# Reading an antibody interface on SsrA-binding protein

A loop glutamate stands out on the SsrA-binding protein of Mesoplasma florum: in the starting antibody design, hydrogen bonds from CDR-H1 and CDR-H3 converge on it. All structures and outcomes here are computed predictions, so experiments might show something different.

Target sequence: MGEHVIALNKKAKFNYEILETWEAGIELYGPEIKSIRNHEANIAEAFILIRKKEAFLINANIKKYDYANFVKGIDPLRTRKLLLHKKEINKILKRVMLEKLTIVPLRLYLKGNYAKLEIGLGRGKKIHDKRETIKKRDIERKEMRKYKY

Starting antibody Fv: VH: DVQLQESGPSLVKPSQTLSLTCSVTGDSITSRTWSWIRKFPGNRLEYMGYVFNKDNQYYNPSLKSRISITRDTSKNQYYLDLNSVTTEDTATYYCANYSGDYWGQGTLVTVSA VL: DIVLTQSPATLSVTPGNSVSLSCRASQSVILVLHWYQQKSHESPRLLIKAVSQRMSGIPSRFSGSGSGTDFTLSINSVETEDFGMYFCQQALESPRTFGGGTKLEIK

The predicted pose of the binder on its target:
């Protein structure tokens, strides 16, 4: 079995042209993996920061598992460390600085028994590019209305 | 285009429960995490808490279990309930998404006998 | 709770001049520090996310810098629509906390 997608950052491609991607691990408390397996996670508002050559996932919501004896008081939105090779972090940092790119989370998925996050380097879309994306979305909505006749 | 609008009473008596509604349009309430924030006289802001769903919420410890934040997906609304209010709960109350991209206009709630 | 201390409390400026607003955290917030603007009778508006990431539609005269505990919002060539309150917010640890604000007013 390949990858099992849990959550998508649906607005990433609307806001960014994605230039390169990587697979990151996520440092979790034990109960959090159970929530991920149950699709009780959301990355729509998440973003990624790198400081002192460590990557962090911010604003990712992972439901706390109600089997509470293990870890009490986990904030579903707590900051989590991402697991990337040092070479990957160095490349990401270099490209972000030189090309003025943003690190965006794209999808959360299961790969075997482990949770993984696909991250990408994104270039912010100009107003013209966003209007073209909006036009395509409006055309698709217009096609949907036709079927309702 | 996401829009938020607070509604509820503008005047609440001490010891009562303050109940506010945030109506969300332009997005499904299930797609984001939703917050309540209040601004006291004197421009002090306090993050009150958030809800994602019935089993996924967070409340500021300063509110000591007086607070409940819930949602109703069929109405695309979420709610603030703040129990046992005092005059110190007088503030402008805002709903917002967790990222802070979208805010309601705010509603002033006065707690007074 | 992480305390954010903003200084100065009030900053008077003549339009056209540049200013810097300070936010100091009681402990490191890494880069999870946001800046909000609030004009009279308006809701807070997110200006800058994560220290330096300017939100769409925010003029380029706004910029942010800093890391760890010390952060700065800079406004180059202040315009009349910039007057109002400015708040920093940390979102590294729960509860999220705000600074006490800086009032930017006309000199």
């Amino acid at each position: 079995m390949g990858e099992h997608v849990i959550a998508l950052n649906k607005k990433a491609k609307f806001n960014y042209e994605i230039l390169e991607t990587w697979e990151a691990g996520i440092e979790l408390y034990g109960p959090e993996i159970k929530s991920i397996r149950n699709h009780e996670a959301n990355i729509a508002e998440a973003f990624i920061l790198i400081r002192k050559k460590e990557a962090f996932l911010i604003n990712a919501n992972i439901k706390k598992y109600d089997y509470a004896n293990f870890v009490k008081g986990i904030d579903p939105l707590r900051t989590r460390k991402l697991l990337l090779h040092k070479k990957e972090i160095n490349k990401i940092l270099k490209r972000v600085m030189l090309e003025k790119l943003t690190i965006v989370p794209l999808r959360l998925y299961l790969k075997g028994n482990y949770a993984k996050l696909e991250i990408g380097l994104g270039r912010g879309k100009k107003i013209h590019d966003k209007r073209e994306t909006i036009k395509k979305r409006d055309i698709e909505r217009k096609e949907m209305r036709k079927y309702k006749y | 285009d996401v829009q938020l609008q607070e509604s509820g009473p503008s005047l609440v008596k001490p010891s009562q429960t303050l109940s506010l509604t945030c109506s969300v349009t332009g997005d499904s309430i299930t797609s984001r995490t939703w917050s309540w924030i209040r601004k006291f006289p004197g421009n002090r802001l306090e993050y009150m808490g958030y809800v994602f769903n019935k089993d996924n919420q967070y409340y500021n410890p300063s509110l000591k279990s007086r607070i409940s934040i819930t949602r109703d997906t069929s109405k695309n609304q979420y709610y603030l309930d703040l129990n046992s209010v005092t005059t110190e709960d007088t503030a402008t109350y805002y709903c917002a998404n967790y990222s802070g991209d979208y805010w309601g206009q705010g509603t002033l709630v006065t707690v007074s006998a | 709770d992480i305390v954010l201390t903003q200084s100065p409390a009030t900053l008077s400026v003549t339009p056209g001049n540049s200013v810097s607003l300070s936010c100091r955290a009681s402990q490191s917030v890494i880069l999870v520090l946001h800046w909000y603007q609030q004009k009279s009778h308006e809701s807070p508006r997110l200006l800058i996310k994560a220290v330096s990431q300017r939100m769409s539609g925010i003029p380029s005269r706004f910029s942010g810098s800093g890391s760890g505990t010390d952060f700065t919002l800079s406004i180059n060539s202040v315009e009349t629509e910039d007057f109002g309150m400015y708040f920093c917010q940390q979102a590294l640890e729960s509860p999220r906390t705000f600074g006490g604000g800086t009032k930017l007013e006309i000199k």

Binder residues are marked VH (heavy chain) or VL (light chain), unmarked residues belong to the target, and numbering is sequential along each chain. Each candidate is built from and compared with the reference, the best design so far.

## CDR-H3 beside the glutamate

If we swap in VH S99H, does the binder hold onto the target any differently?

Result: Yes, it is predicted to hold on better, and this candidate becomes the reference. The serine hydrogen-bonds to E45. The histidine rests against E45, bonds to its backbone and also reaches N59, while VH T33 gains a bond to E45. The larger polar ring probably bridges these residues well enough to outweigh a lost salt bridge between VH D55 and K63.

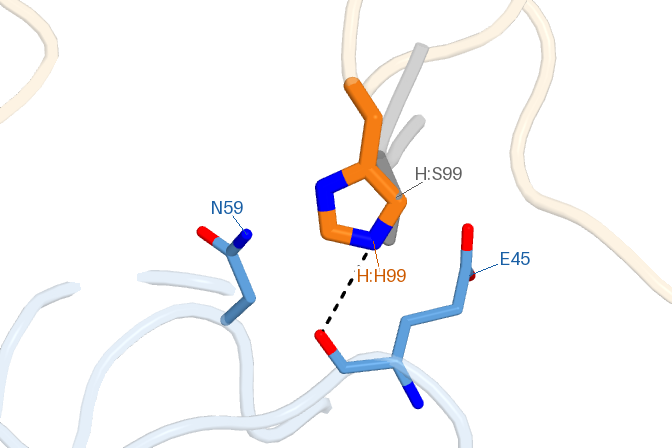
VH S99H beside E45 and N59, with the old side chain gray, the new one orange and target residues blue. These views use one predicted model apiece and draw its polar contacts as dashes; the discussion ignores those that don't recur across predictions.

## CDR-L1 and CDR-L3

Is VL I30E with VL A91G predicted to strengthen or weaken binding?

Result: It is predicted to weaken it greatly, so the reference stays. The isoleucine lies against R51 and F56, and the alanine grazes T79. Glutamate might seem a natural partner for R51, but the candidate has no reliable pose, and neither change can be blamed separately.

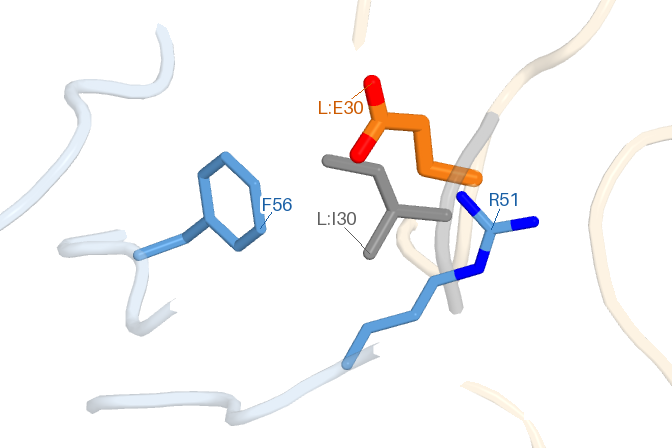
VL I30E with target R51 and F56.

What happens to binding if we go with VL S94T?

Result: Predicted binding gets much weaker, and the change is dropped. The serine sits against D75 and hydrogen-bonds to it. Threonine keeps the hydroxyl but adds a methyl group, which may crowd this spot, although there is no dependable pose to confirm that.

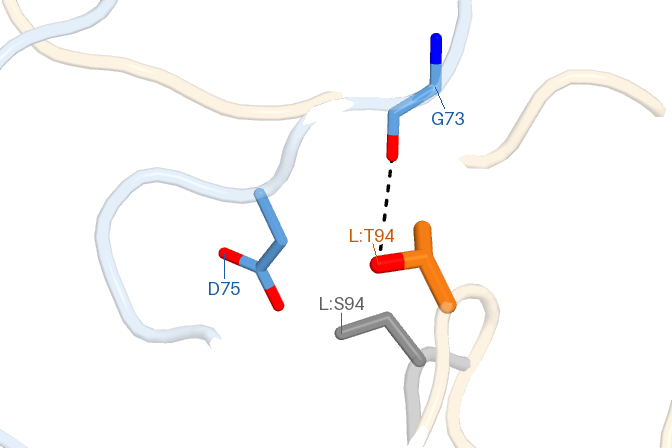
VL S94T with target G73 and D75.

## The heavy chain along the target's loops

If VH D55E and VH Y98E were adopted, would they be worth keeping?

Result: No, predicted binding declines sharply. At VH 55, a glancing contact with K63 becomes a salt bridge, but the new glutamate also approaches the like-charged E40. At VH 98, glutamate keeps the tyrosine's contact with L77 and loses N59. Repulsion and lost packing could both contribute.

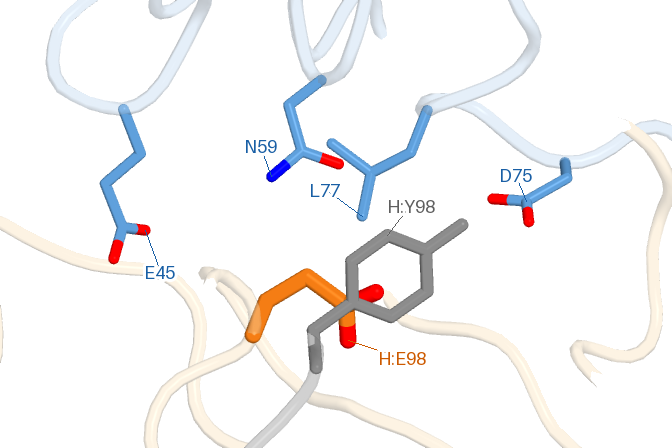
VH Y98E with target E45, N59, D75 and L77.

Might VH Y58F with VH Y98G make this a weaker binder?

Result: Yes, a far weaker one in the prediction, so neither is kept. Phenylalanine lies against D75 just as tyrosine does, whereas glycine gives up the packing against N59 and L77. That makes VH Y98G the likelier cause, though the pair does not isolate it.

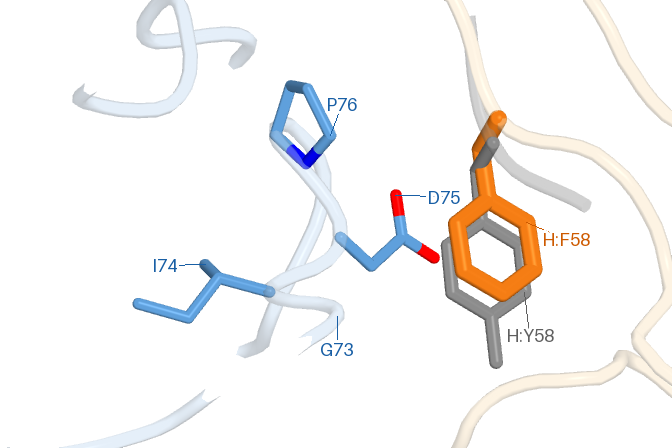
VH Y58F with target G73, I74, D75 and P76.

Does VH Y58S reduce the binder's affinity?

Result: Yes, predicted affinity falls steeply, and the reference stands. Where the tyrosine rests on D75, serine only brushes D75 and P76. The binder shifts, and both VH T33 and VH H99 lose hydrogen bonds to E45, suggesting that the ring helps seat the heavy chain.

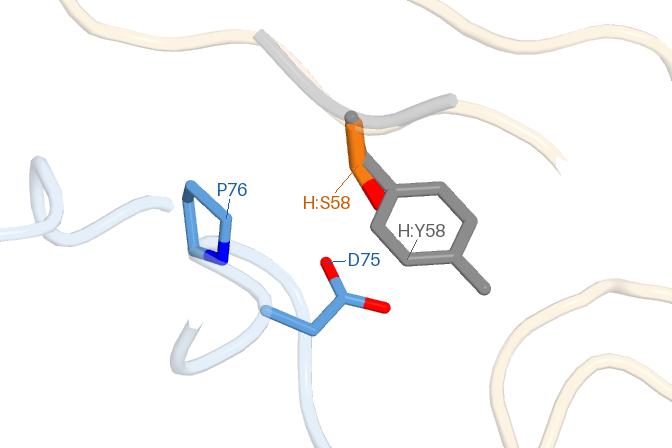
VH Y58S with target D75 and P76, the old binder laid onto the new pose.

If we swap in VH F52Y and VH N56S, does the binder hold on any differently?

Result: Yes, it is predicted to lose much of its hold, and both are discarded. In the reference, the phenylalanine meets N42 and N61, while the asparagine bonds to N61 and touches K63 and P76. An added hydroxyl or a shortened side chain could spoil this fit, but no trustworthy pose emerges to show how.

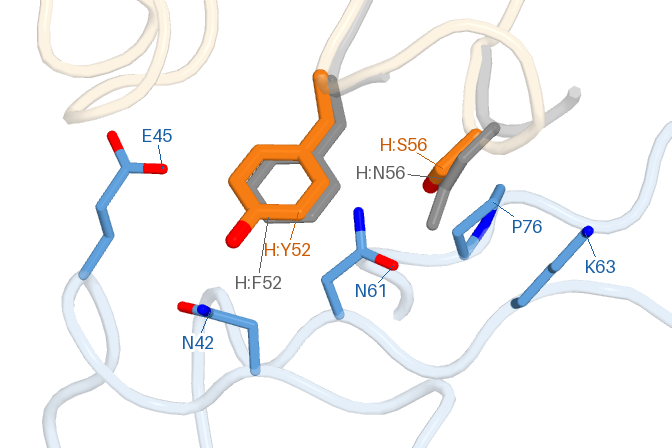
VH F52Y and VH N56S laid onto the earlier pose, with target N42, E45, N61, K63 and P76.

## The light chain over the target's strands

Is VL V32L with VL L92F predicted to strengthen or weaken binding?

Result: It is predicted to strengthen it, and both join the reference. Valine at VL 32 reaches only I58, while leucine also covers F47 and L49, although VL A50 loses its contact with L49. Phenylalanine at VL 92 stays against T79, here without the earlier backbone hydrogen bond. Fuller burial of the hydrophobic patch is a plausible reason, but either change may contribute.

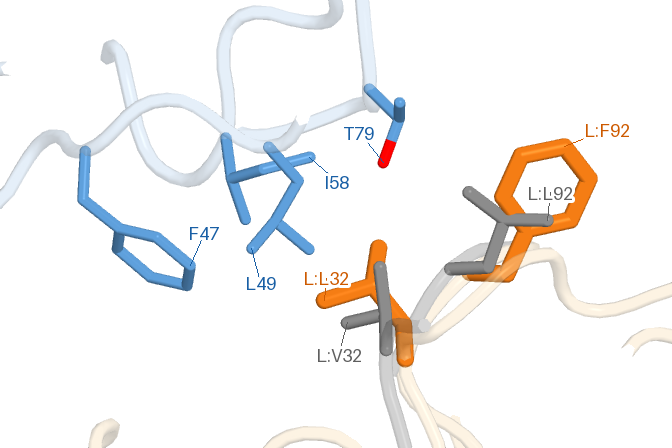
VL V32L and VL L92F with target F47, L49, I58 and T79.

What happens if we go with VL L31G and VL Q53E?

Result: Predicted binding improves, and both are carried forward. Leucine leans on R51, whereas glycine merely skims L49 and R51. VL 53 has no lasting target contact before or after. The binder repositions and the backbone of VH Q57 bonds to K64, but the local contacts do not explain the gain.

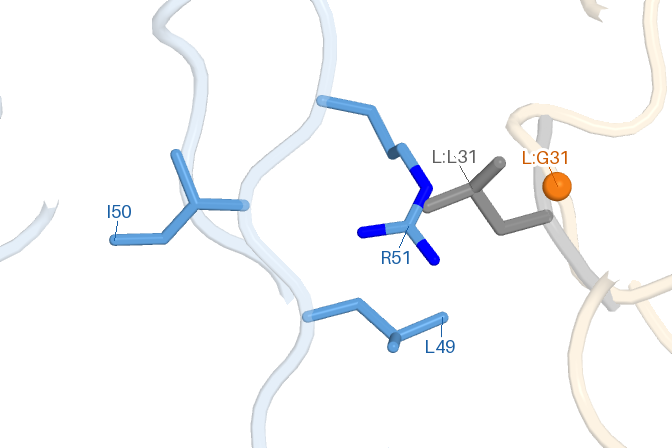
VL L31G with target L49, I50 and R51.

## Heavy-chain contacts around E45 and L77

If VH Y50I and VH Y98K were adopted, would they be worth keeping?

Result: No, computed binding declines severely. VH Y50 hydrogen-bonds to D75 and the backbone of L77, both tyrosines press against L77, and VH Y98 also meets N59. The candidate has no reliable pose, perhaps because neither replacement offers a flat ring tipped with a hydroxyl.

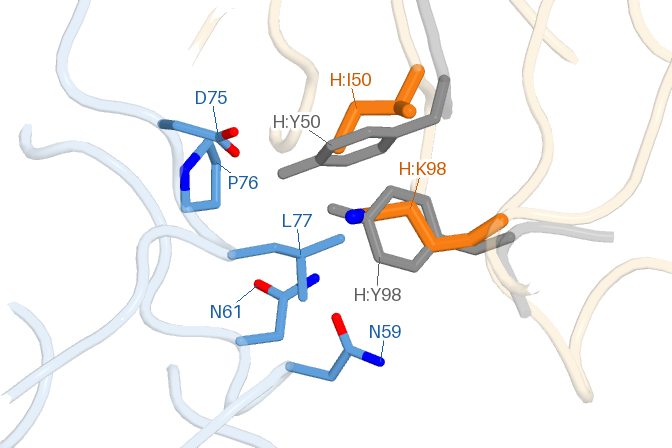
VH Y50I and VH Y98K with target N59, N61, D75, P76 and L77.

Would you expect VH T33G with VH F52Y to make a weaker binder?

Result: Yes, it is modelled as much weaker and is set aside. Glycine loses the threonine's hydrogen bonds to E45. As the pose moves, tyrosine trades the phenylalanine's packing against N42 and N61 for faint contacts with E45, N61 and L77. Either loss could matter.

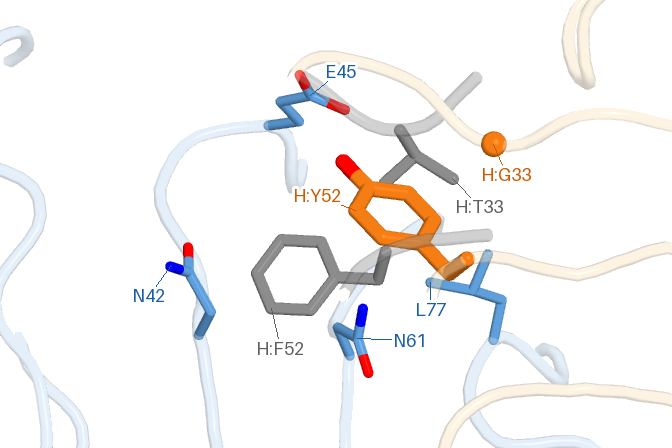
VH T33G and VH F52Y with target N42, E45, N61 and L77.

Does VH T33P with VH Y58L reduce affinity?

Result: Yes, predicted affinity drops markedly, leaving the reference in place. Proline lacks the hydroxyl and backbone NH that threonine can offer E45, and leucine removes the ring that lies on D75. With no credible pose, these remain possible causes only.

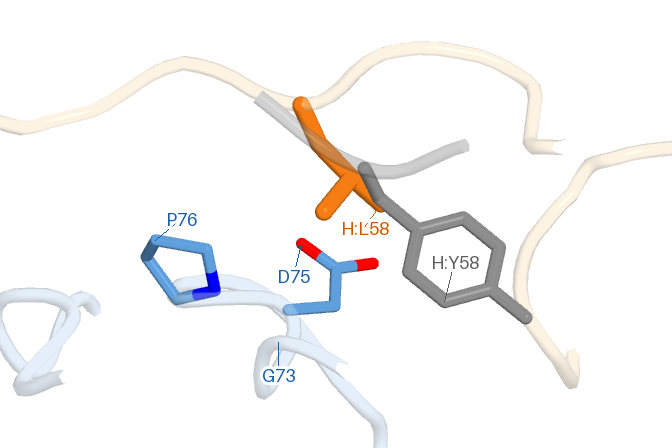
VH Y58L with target G73, D75 and P76.

## CDR-L2 and the heavy-chain loops

If we swap in VL V51A, does the binder hold on any differently?

Result: Yes, it is expected to hold on better, and it becomes the reference. Neither valine nor alanine touches the target steadily. Elsewhere, VH F52 and VH N53 now meet the terminal Y149 and VH N56 bonds to it, while the bond from VH Q57 to K64 disappears. The effect appears indirect, perhaps through a small adjustment in how the binder sits.

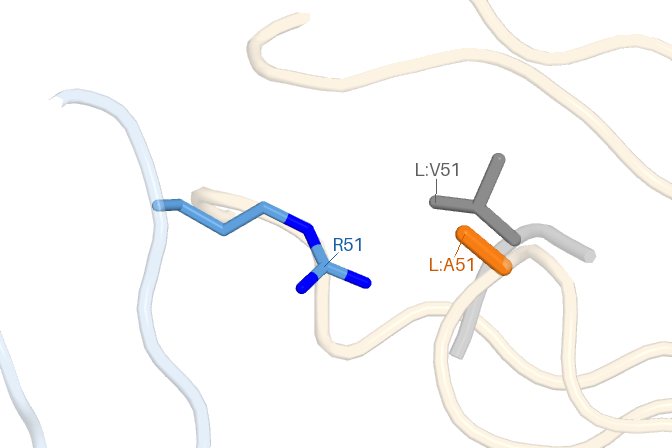
VL V51A with target R51.

Is VH N56V with VH Y98R predicted to strengthen or weaken binding?

Result: It is predicted to weaken it, so neither is retained. Valine keeps the contacts with K63 and P76 but loses the asparagine's bonds to N61 and Y149. Arginine still touches L77 and replaces packing against N59 with a hydrogen bond, apparently too little to compensate.

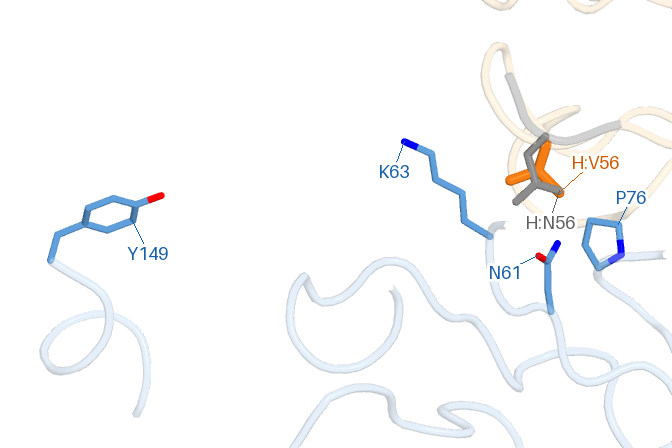
VH N56V with target N61, K63, P76 and Y149.

## The whole interface

The best design carries VH S99H with VL L31G, VL V32L, VL V51A, VL Q53E and VL L92F. It is predicted to bind far better than the start, with a confidently modelled interface.

Final sequence: VH: DVQLQESGPSLVKPSQTLSLTCSVTGDSITSRTWSWIRKFPGNRLEYMGYVFNKDNQYYNPSLKSRISITRDTSKNQYYLDLNSVTTEDTATYYCANYHGDYWGQGTLVTVSA VL: DIVLTQSPATLSVTPGNSVSLSCRASQSVIGLLHWYQQKSHESPRLLIKAASERMSGIPSRFSGSGSGTDFTLSINSVETEDFGMYFCQQAFESPRTFGGGTKLEIK

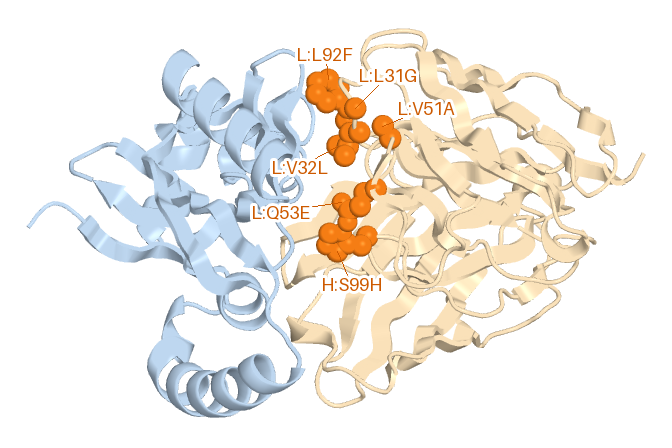
The final complex, with the target pale blue, the binder pale orange and side chains that differ from the start as orange spheres.

Along the target's loops, the predictions favor hydrogen-bonding side chains: VH T33 and VH H99 at E45, VH N56 at N61 and Y149, and VH Y50 and the small VL S94 at D75. Aromatic rings supply the packing around them, with VH F52 at N42 and N61, VH Y58 at D75, and VH Y98 at N59 and L77.

Over the strands, they favor hydrophobic cover from VL I30 on L49 and F56 and from VL L32 on F47, L49 and I58, with small residues tolerated or preferred nearby at VL 31 and VL 51.

They argue most directly against threonine at VL 94 and serine at VH 58. Charge at VL 30 and the replacements tried at VH 33, 50, 52, 56 and 98 also look best avoided, although that evidence comes only from paired changes.